# Antibody Fv variants against ribosomal protein bS20

The target was small ribosomal subunit protein bS20 from Mycoplasma mycoides subsp. mycoides SC: MANIKSQEKRVLTNEKSRLANKAFKSEIKTAIKKALNAKSNDDANKAELVNHAVSLVDKGLKKGIFKDNKAAREKSRLMSA

Starting Fv, with heavy (H:) and light (L:) chains each numbered sequentially: VH: QVQLQESGPGLVKPSETLSLTCTVSGFSVSDYNLHWVRQAPGKGLEWLGVIYKEGRTVYNTPFTSRLTISVDTSKNQFSLKLSSVTAADTAVYYCARRYGGDDAHWGQGTLVTVSS VL: EIVLTQSPDFQSVTPKEKVTITCRASQSVSKFLHWYQQKPDQSPKLLIKHASTLLSGIPSRFSGSGSGTDFTLTINSLEAEDAATYYCQQDYGLIDTFGQGTKLEIK

Predicted complex (target, then binder):
């Protein structure tokens, strides 16, 4: 009973971590799309949105959510597009 | 076909107000950010200001007390007024839609001379 | 507030040679740096947006690079029609600024 309960708690904790990472990845993708749209449309806040998206990508890299090559490609796309 | 065309008096007396209109076709003035840029003869480009599509204006620091940019949606035009002009305001004035969407579009420019 | 300083102010160059023009910003402008070409008695023409994105219809001999404070416009094999004045411009700040310009002449 205690060993089964401990395993069930580990499964739920791992699932919370996976869902949190998925939510953060989704937040990053939304921020990138928003920033790219703002650049394309010459919106007044385009620099703020790009800076925000870059910050989130850097956080994802620091947390190990992204591979280095993917993070570098996304930042380059934000900065050049 | 996107086009912008500046119009207004070519000669303005010192201390008076320089007034220019940009007439646009191929797009609505309410859908894009719209800029004024000038160039004194033989000199470089100087950004004057912008009116954003939501109606907010931003002016370059030297012009904040003298410059007004406005939009007339019914005529599909936007305008520039620069008060208290001096000879230093002699320049070619350009209206422009910056690279919003795909490309940048500039008017041909109009020379305004400030002289007695 | 953001000052853009171009180098050189003037350059006389031989056709087919490589030309490099630099633009240095007084503070970071990220990739919000653009390059214009202006020929005598014409309005400015946008060549490159966001440091490196070539606009439609611009010859591939033009390229741009850089980020932050240091930017470069390169003309790989200069053509006679490239004689013009070139300006960098930033729109990172609330107030846009232009560099002072670089005049290219053909020998």
């Amino acid at each position: 009973m205690a060993n089964i309960k401990s395993q069930e708690k580990r499964v739920l904790t791992n699932e919370k971590s996976r869902l949190a990472n998925k939510a953060f990845k989704s937040e990053i993708k939304t921020a990138i799309k928003k920033a790219l749209n703002a650049k394309s449309n010459d919106d007044a806040n385009k620099a703020e949105l790009v800076n925000h998206a870059v910050s989130l990508v850097d956080k994802g890299l620091k947390k190990g959510i992204f591979k280095d090559n993917k993070a570098a490609r996304e930042k380059s796309r934000l900065m050049s597009a | 076909q996107v086009q912008l065309q500046e119009s207004g008096p070519g000669l303005v007396k010192p201390s008076e107000t320089l007034s220019l209109t940009c007439t646009v076709s191929g797009f609505s003035v309410s859908d894009y950010n719209l800029h004024w840029v000038r160039q004194a003869p033989g000199k470089g480009l100087e950004w004057l200001g912008v009116i954003y599509k939501e109606g907010r204006t931003v002016y370059n620091t030297p012009f904040t007390s003298r410059l007004t940019i406005s939009v007339d949606t019914s005529k599909n035009q936007f305008s520039l007024k620069l008060s208290s002009v001096t000879a230093a305001d002699t320049a070619v004035y350009y209206c422009a839609r910056r690279y919003g969407g795909d490309d940048a579009h500039w008017g041909q420019g109009t020379l305004v001379t400030v002289s007695s | 507030e953001i000052v853009l300083t171009q180098s050189p102010d003037f350059q006389s160059v031989t056709p087919k040679e490589k030309v490099t023009i630099t633009c240095r910003a007084s503070q970071s402008v990220s990739k919000f740096l653009h390059w214009y070409q202006q020929k005598p008695d014409q309005s400015p023409k946008l060549l490159i947006k966001h440091a490196s994105t070539l606009l439609s219809g611009i010859p591939s001999r033009f390229s741009g690079s850089g980020s932050g404070t240091d930017f470069t416009l390169t003309i790989n094999s200069l053509e006679a029609e490239d004689a013009a004045t070139y300006y960098c411009q930033q729109d990172y700040g609330l107030i846009d600024t232009f560099g002072q310009g670089t005049k290219l002449e053909i020998k």

All structures and binding outcomes were predicted computationally rather than measured.

## Variant 1: L:K31N

L:Lys31 in CDR-L1 was replaced with asparagine. Its contacts were unknown because the starting Fv could not be placed reliably on the target. Predicted affinity rose sharply, and this variant became the parent sequence. L:Asn31 hydrogen-bonded to target Lys39 and to the backbone of target Met79, against which it also packed. Removing a positive charge near Lys39 probably relieved repulsion.

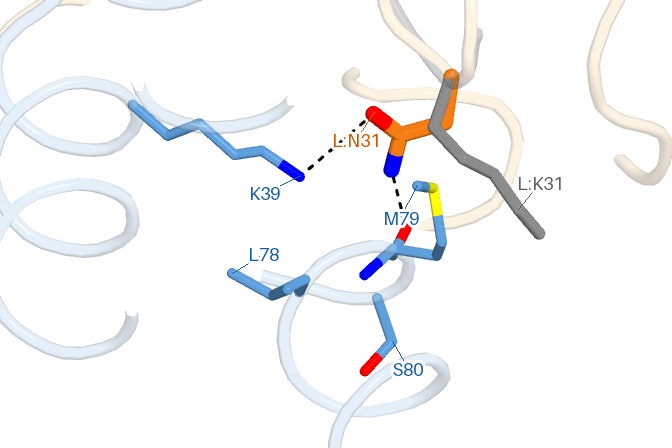
L:K31N, with the old side chain in gray, the new one in orange, and target Lys39, Leu78, Met79 and Ser80 in blue. Dashes in these pictures mark polar contacts in a single prediction; some don't hold up in repeat predictions, and the text doesn't count them.

## Variant 2: L:D91E

L:Asp91 in CDR-L3, which formed a salt bridge with target Lys46 and lay near the like-charged target Asp42, was lengthened to glutamate. Predicted binding was reduced. Glutamate kept both relationships and packed against Lys46, but Asp42 lost its salt bridge with H:Arg98 and its contacts with H:Tyr99. The longer acid may have disturbed this neighboring network.

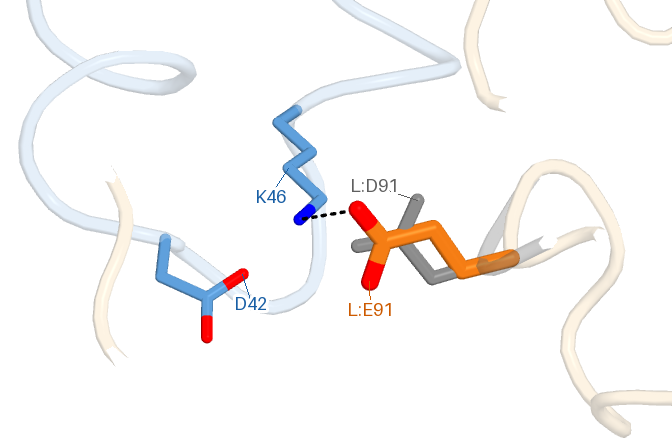
L:D91E beside target Asp42 and Lys46.

## Variant 3: L:D96Y

Tyrosine replaced L:Asp96, a CDR-L3 residue with no consistent target contact. Predicted affinity increased, and the mutation was carried forward. L:Tyr96 only grazed target Lys46, which alone hardly explained the gain. The ring may have filled space, or removing the charge may have helped.

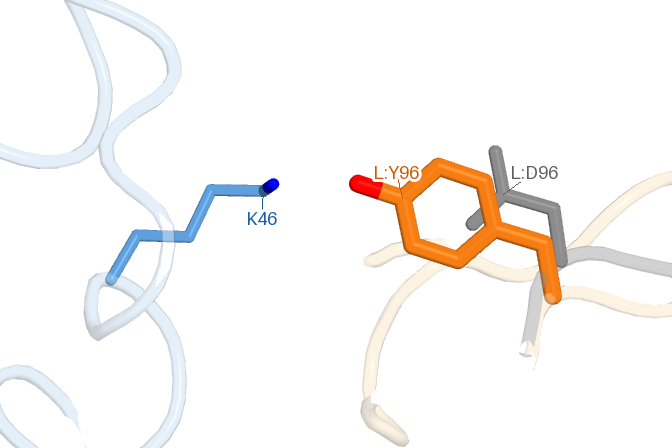
L:D96Y with target Lys46.

## Variant 4: H:N33Q and L:F32Y

H:Asn33 in CDR-H1, hydrogen-bonded to the backbone of target Asp42, became glutamine. L:Phe32 in CDR-L1, which rested against target Lys39, Lys46, Ala47 and Val50, became tyrosine. The variant was predicted to bind far worse than the parent sequence, and no reliable complex emerged. Either the longer amide or the added hydroxyl could have spoiled a close fit.

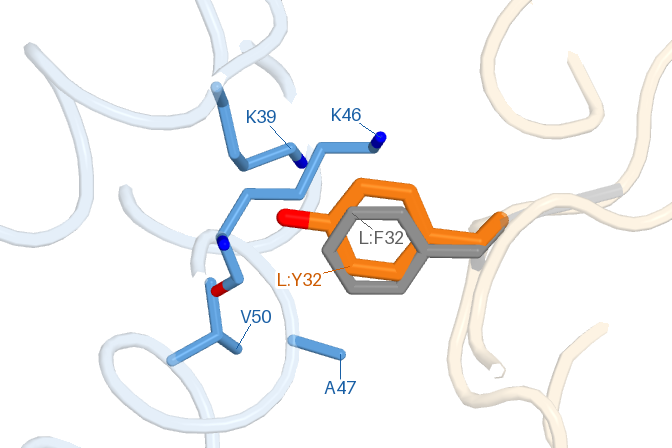
L:F32Y overlaid on the parent's pose, with target Lys39, Lys46, Ala47 and Val50.

## Variant 5: H:R56H and L:F32S

Histidine replaced H:Arg56 in CDR-H2, which brushed target Ala44, while serine replaced L:Phe32 against target Lys39, Lys46, Ala47 and Val50. Predicted affinity fell steeply, leaving the binding orientation uncertain. Loss of the aromatic packing was a plausible cause, although the mutations were not tested separately.

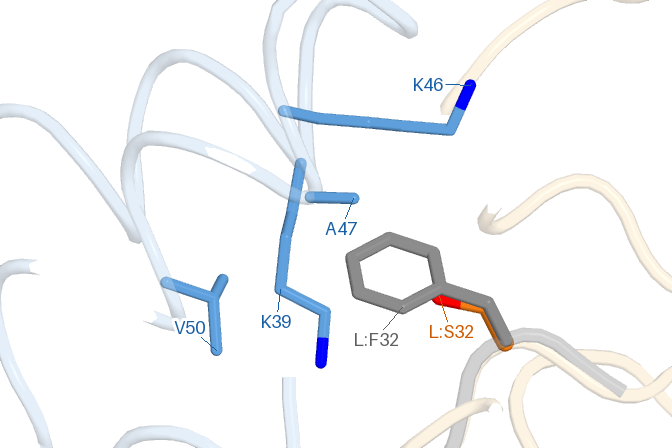
L:F32S superimposed on the parent's pose near target Lys39, Lys46, Ala47 and Val50.

## Variant 6: L:Y92E

L:Tyr92 in CDR-L3 packed against target Ala47 and Asn51 and hydrogen-bonded to the latter. With glutamate in its place, predicted affinity decreased. Only the Ala47 contact remained, suggesting that tyrosine's reach was needed to engage Asn51.

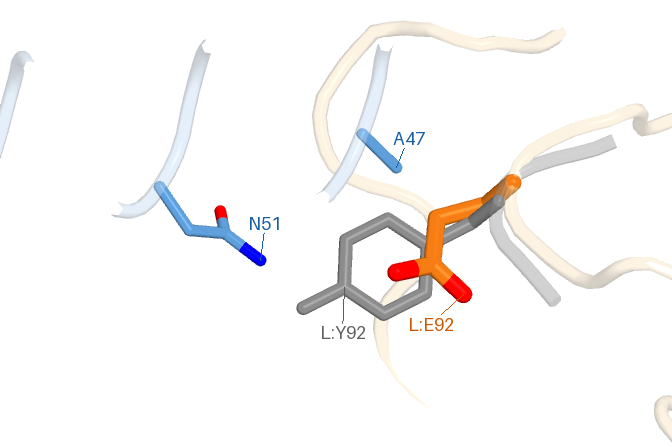
L:Y92E with target Ala47 and Asn51.

## Variant 7: L:F32L

Leucine replaced the L:Phe32 ring that lay against target Lys39, Lys46, Ala47 and Val50. The variant was predicted to bind worse. L:Leu32 retained the other contacts but missed Val50, so a smaller hydrophobic side chain apparently covered only part of this helical surface.

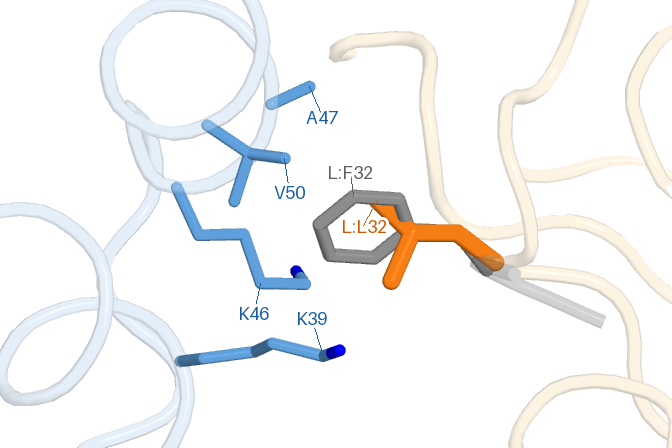
L:F32L among target Lys39, Lys46, Ala47 and Val50.

## Variant 8: L:N31V

L:Asn31, which hydrogen-bonded to target Lys39 and the Met79 backbone, was changed to valine. Predicted binding was essentially unchanged, and the parent sequence was retained. Valine lost these bonds but still packed against Met79, and a backbone-to-backbone hydrogen bond between H:Gly101 and target Ser40 appeared, possibly compensating. This tolerance suggested that L:K31N had helped largely by removing lysine.

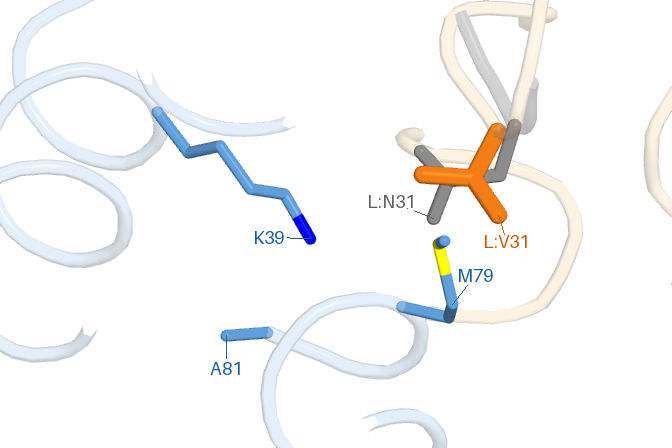
L:N31V with target Lys39, Met79 and Ala81.

## Variant 9: H:Y52G

Glycine replaced H:Tyr52 in CDR-H2, which leaned on target Ala44. Predicted binding was greatly reduced. H:Gly52 made no lasting target contact, and a new backbone hydrogen bond between H:Gly101 and target Ser40 did not offset the loss. Removing the ring probably sacrificed nonpolar packing and may also have loosened the loop.

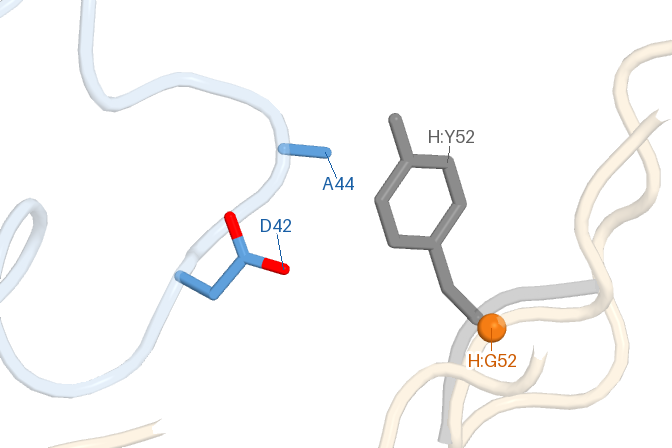
H:Y52G near target Asp42 and Ala44.

## Variant 10: L:L94I

L:Leu94 in CDR-L3, in marginal contact with target Ala44, was exchanged for isoleucine. Predicted affinity stayed about the same, and the mutation was not kept. L:Ile94 had no persistent target contact, and L:His50 lost its hydrogen bond to the backbone of target Ala81. Neither interaction seemed to contribute much in this background.

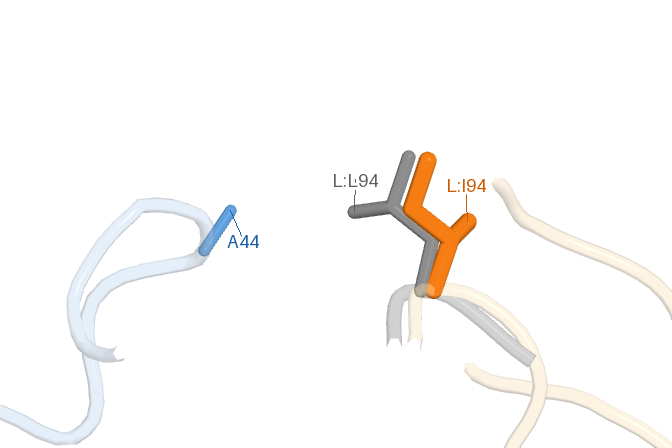
L:L94I beside target Ala44.

## Variant 11: L:F32E

Glutamate was substituted for L:Phe32, which touched target Lys39, Lys46, Ala47 and Val50. Predicted affinity decreased greatly, and the Fv had no dependable placement. Despite the nearby lysines, an acid did not replace the ring, probably because their hydrocarbon stems formed a nonpolar surface with Ala47 and Val50.

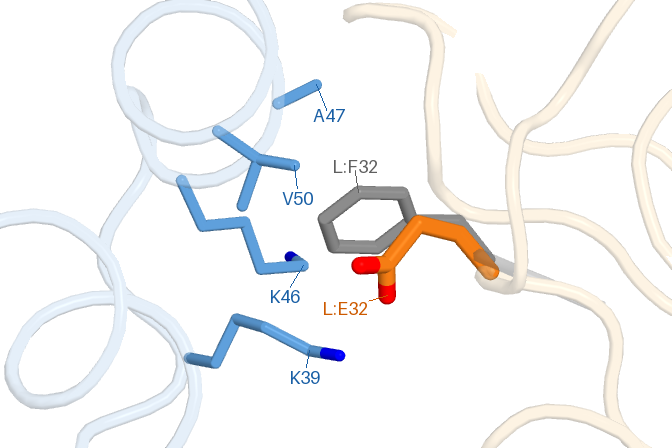
L:F32E laid over the parent's pose, with target Lys39, Lys46, Ala47 and Val50.

## Variant 12: L:Y92F and L:Y96V

L:Tyr92, the hydrogen-bond partner of target Asn51, became phenylalanine, and L:Tyr96, lightly touching target Lys46, became valine. Predicted affinity fell. L:Phe92 still packed against target Ala47 and Asn51 but lacked the hydrogen bond, while L:Val96 made no regular target contact. Either loss could have accounted for the decline.

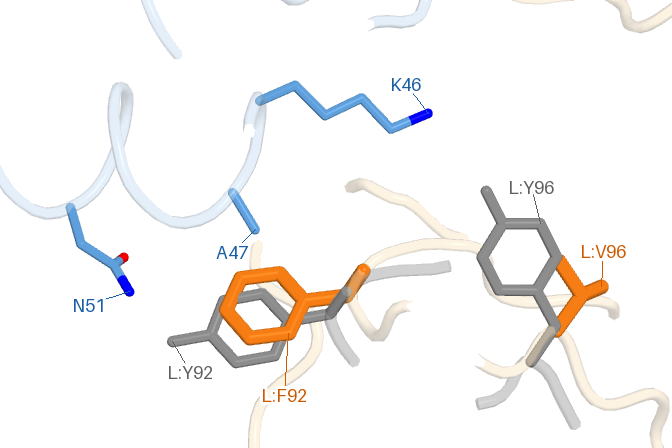
L:Y92F and L:Y96V with target Lys46, Ala47 and Asn51.

## Variant 13: L:F32T

Threonine took the place of L:Phe32 against target Lys39, Lys46, Ala47 and Val50. The variant was predicted to bind far worse, and its contacts could not be assigned with confidence. A short, polar, branched side chain was presumably unable to cover the patch.

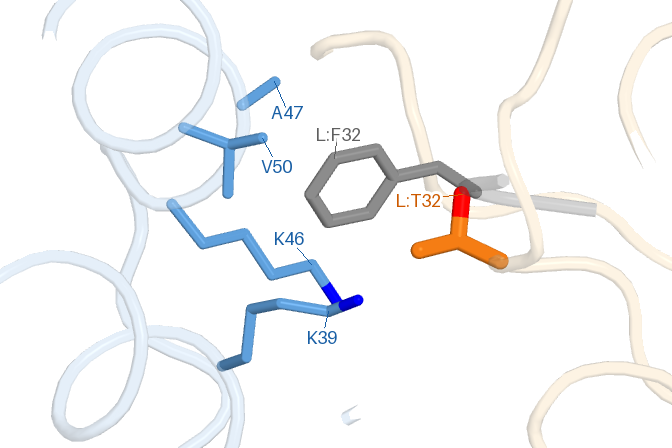
L:F32T near target Lys39, Lys46, Ala47 and Val50.

## Variant 14: H:V58I and H:Y99F

H:Val58 in CDR-H2, which had no stable target contact, became isoleucine. H:Tyr99 in CDR-H3, which packed against and hydrogen-bonded to target Asp42, became phenylalanine. Predicted binding was improved, and both mutations entered the parent sequence.

Neither new residue consistently touched the target. Instead, H:Arg98 gained hydrogen bonds to the backbone of target Lys39 and Ser40 and packed against Asp42, while L:Asn31 and L:Phe32 lost contact with Lys39. Removing the hydroxyl may have let H:Arg98 settle closer, but the gain could not be assigned to either mutation alone.

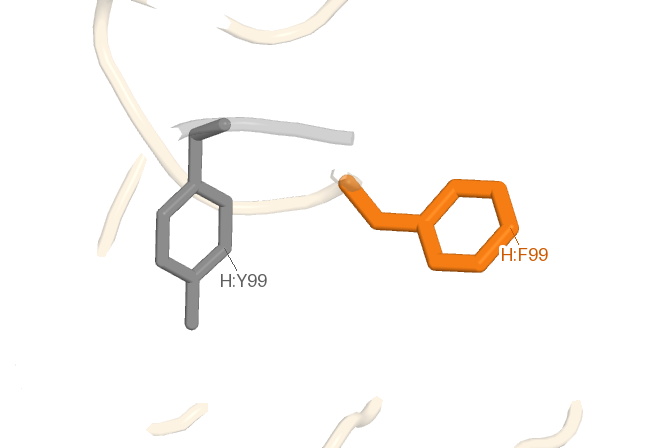
H:Y99F, with the earlier binder overlaid on the variant's pose and no target residue near enough to draw.

## Variant 15: L:F32P

L:Phe32, now resting on target Lys46, Ala47 and Val50, was mutated to proline. Predicted affinity fell sharply. L:Pro32 did not engage the target steadily, and packing was also lost between L:His50 and target Lys39 and between L:Asp91 and target Lys46. Besides removing the ring, proline may have distorted CDR-L1.

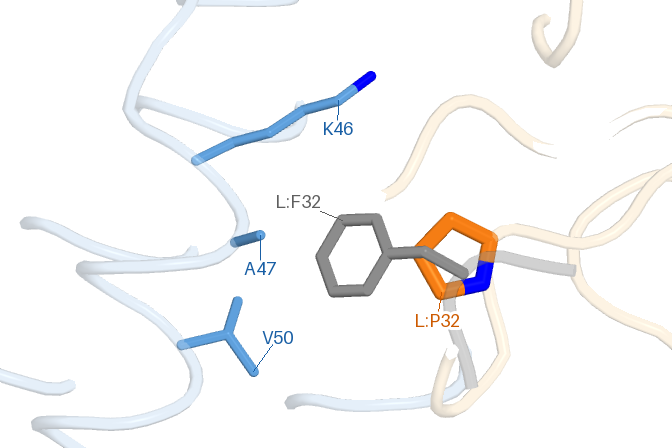
L:F32P with target Lys46, Ala47 and Val50.

## Variant 16: L:N31V

Valine again replaced L:Asn31, which in this parent sequence packed against target Met79 and hydrogen-bonded to its backbone. Predicted binding was reduced. Valine kept only the packing, and L:Phe32 regained contact with target Lys39. Unlike in variant 8, no new H:Gly101 bond appeared, which may explain why the same mutation now carried a cost.

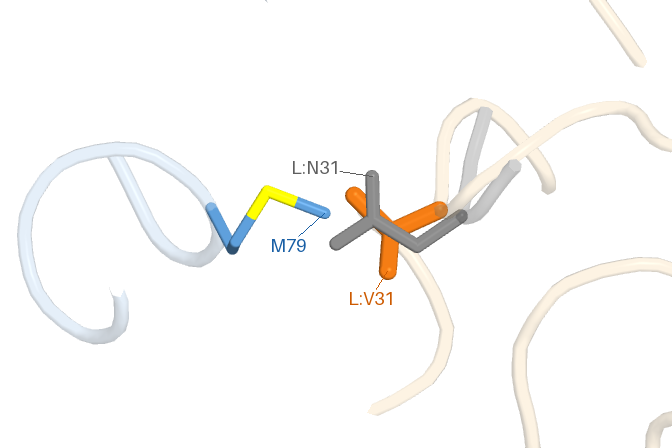
L:N31V beside target Met79.

## Final design and interface preferences

Variant 14, carrying L:K31N, L:D96Y, H:V58I and H:Y99F, was the best overall. Its interface was modeled with confidence, and it was predicted to bind far better than the starting Fv.

Final sequence: VH: QVQLQESGPGLVKPSETLSLTCTVSGFSVSDYNLHWVRQAPGKGLEWLGVIYKEGRTIYNTPFTSRLTISVDTSKNQFSLKLSSVTAADTAVYYCARRFGGDDAHWGQGTLVTVSS VL: EIVLTQSPDFQSVTPKEKVTITCRASQSVSNFLHWYQQKPDQSPKLLIKHASTLLSGIPSRFSGSGSGTDFTLTINSLEAEDAATYYCQQDYGLIYTFGQGTKLEIK

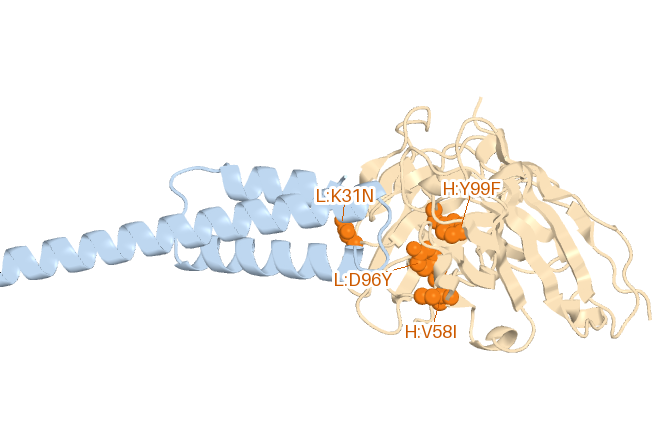
The final complex, with the target in pale blue, the binder in pale orange, and side chains that differ from the start as orange spheres.

The predictions favored aromatic packing on the target's nonpolar surfaces: L:Phe32 against Lys46, Ala47 and Val50, and H:Tyr52 against Ala44. Tyrosine also suited CDR-L3, where L:Tyr92 covered target Ala47 and hydrogen-bonded to Asn51, and L:Tyr96 hydrogen-bonded to target Lys46 in the final model.

Around these rings, they favored short polar side chains: L:Asn31 at the backbone of target Met79, and L:Asp91 in a salt bridge with target Lys46. The heavy chain held target Lys39 through Asp42 by hydrogen bonds from H:Asn33, H:Lys53 and H:Arg98, mostly to the backbone, although none of these residues was varied alone. H:Ile58 and H:Phe99 were favored as a pair.

The predictions argued against lysine at L:31, glutamate at L:91 or L:92, and especially glycine at H:52 or a polar, acidic or proline replacement for L:Phe32.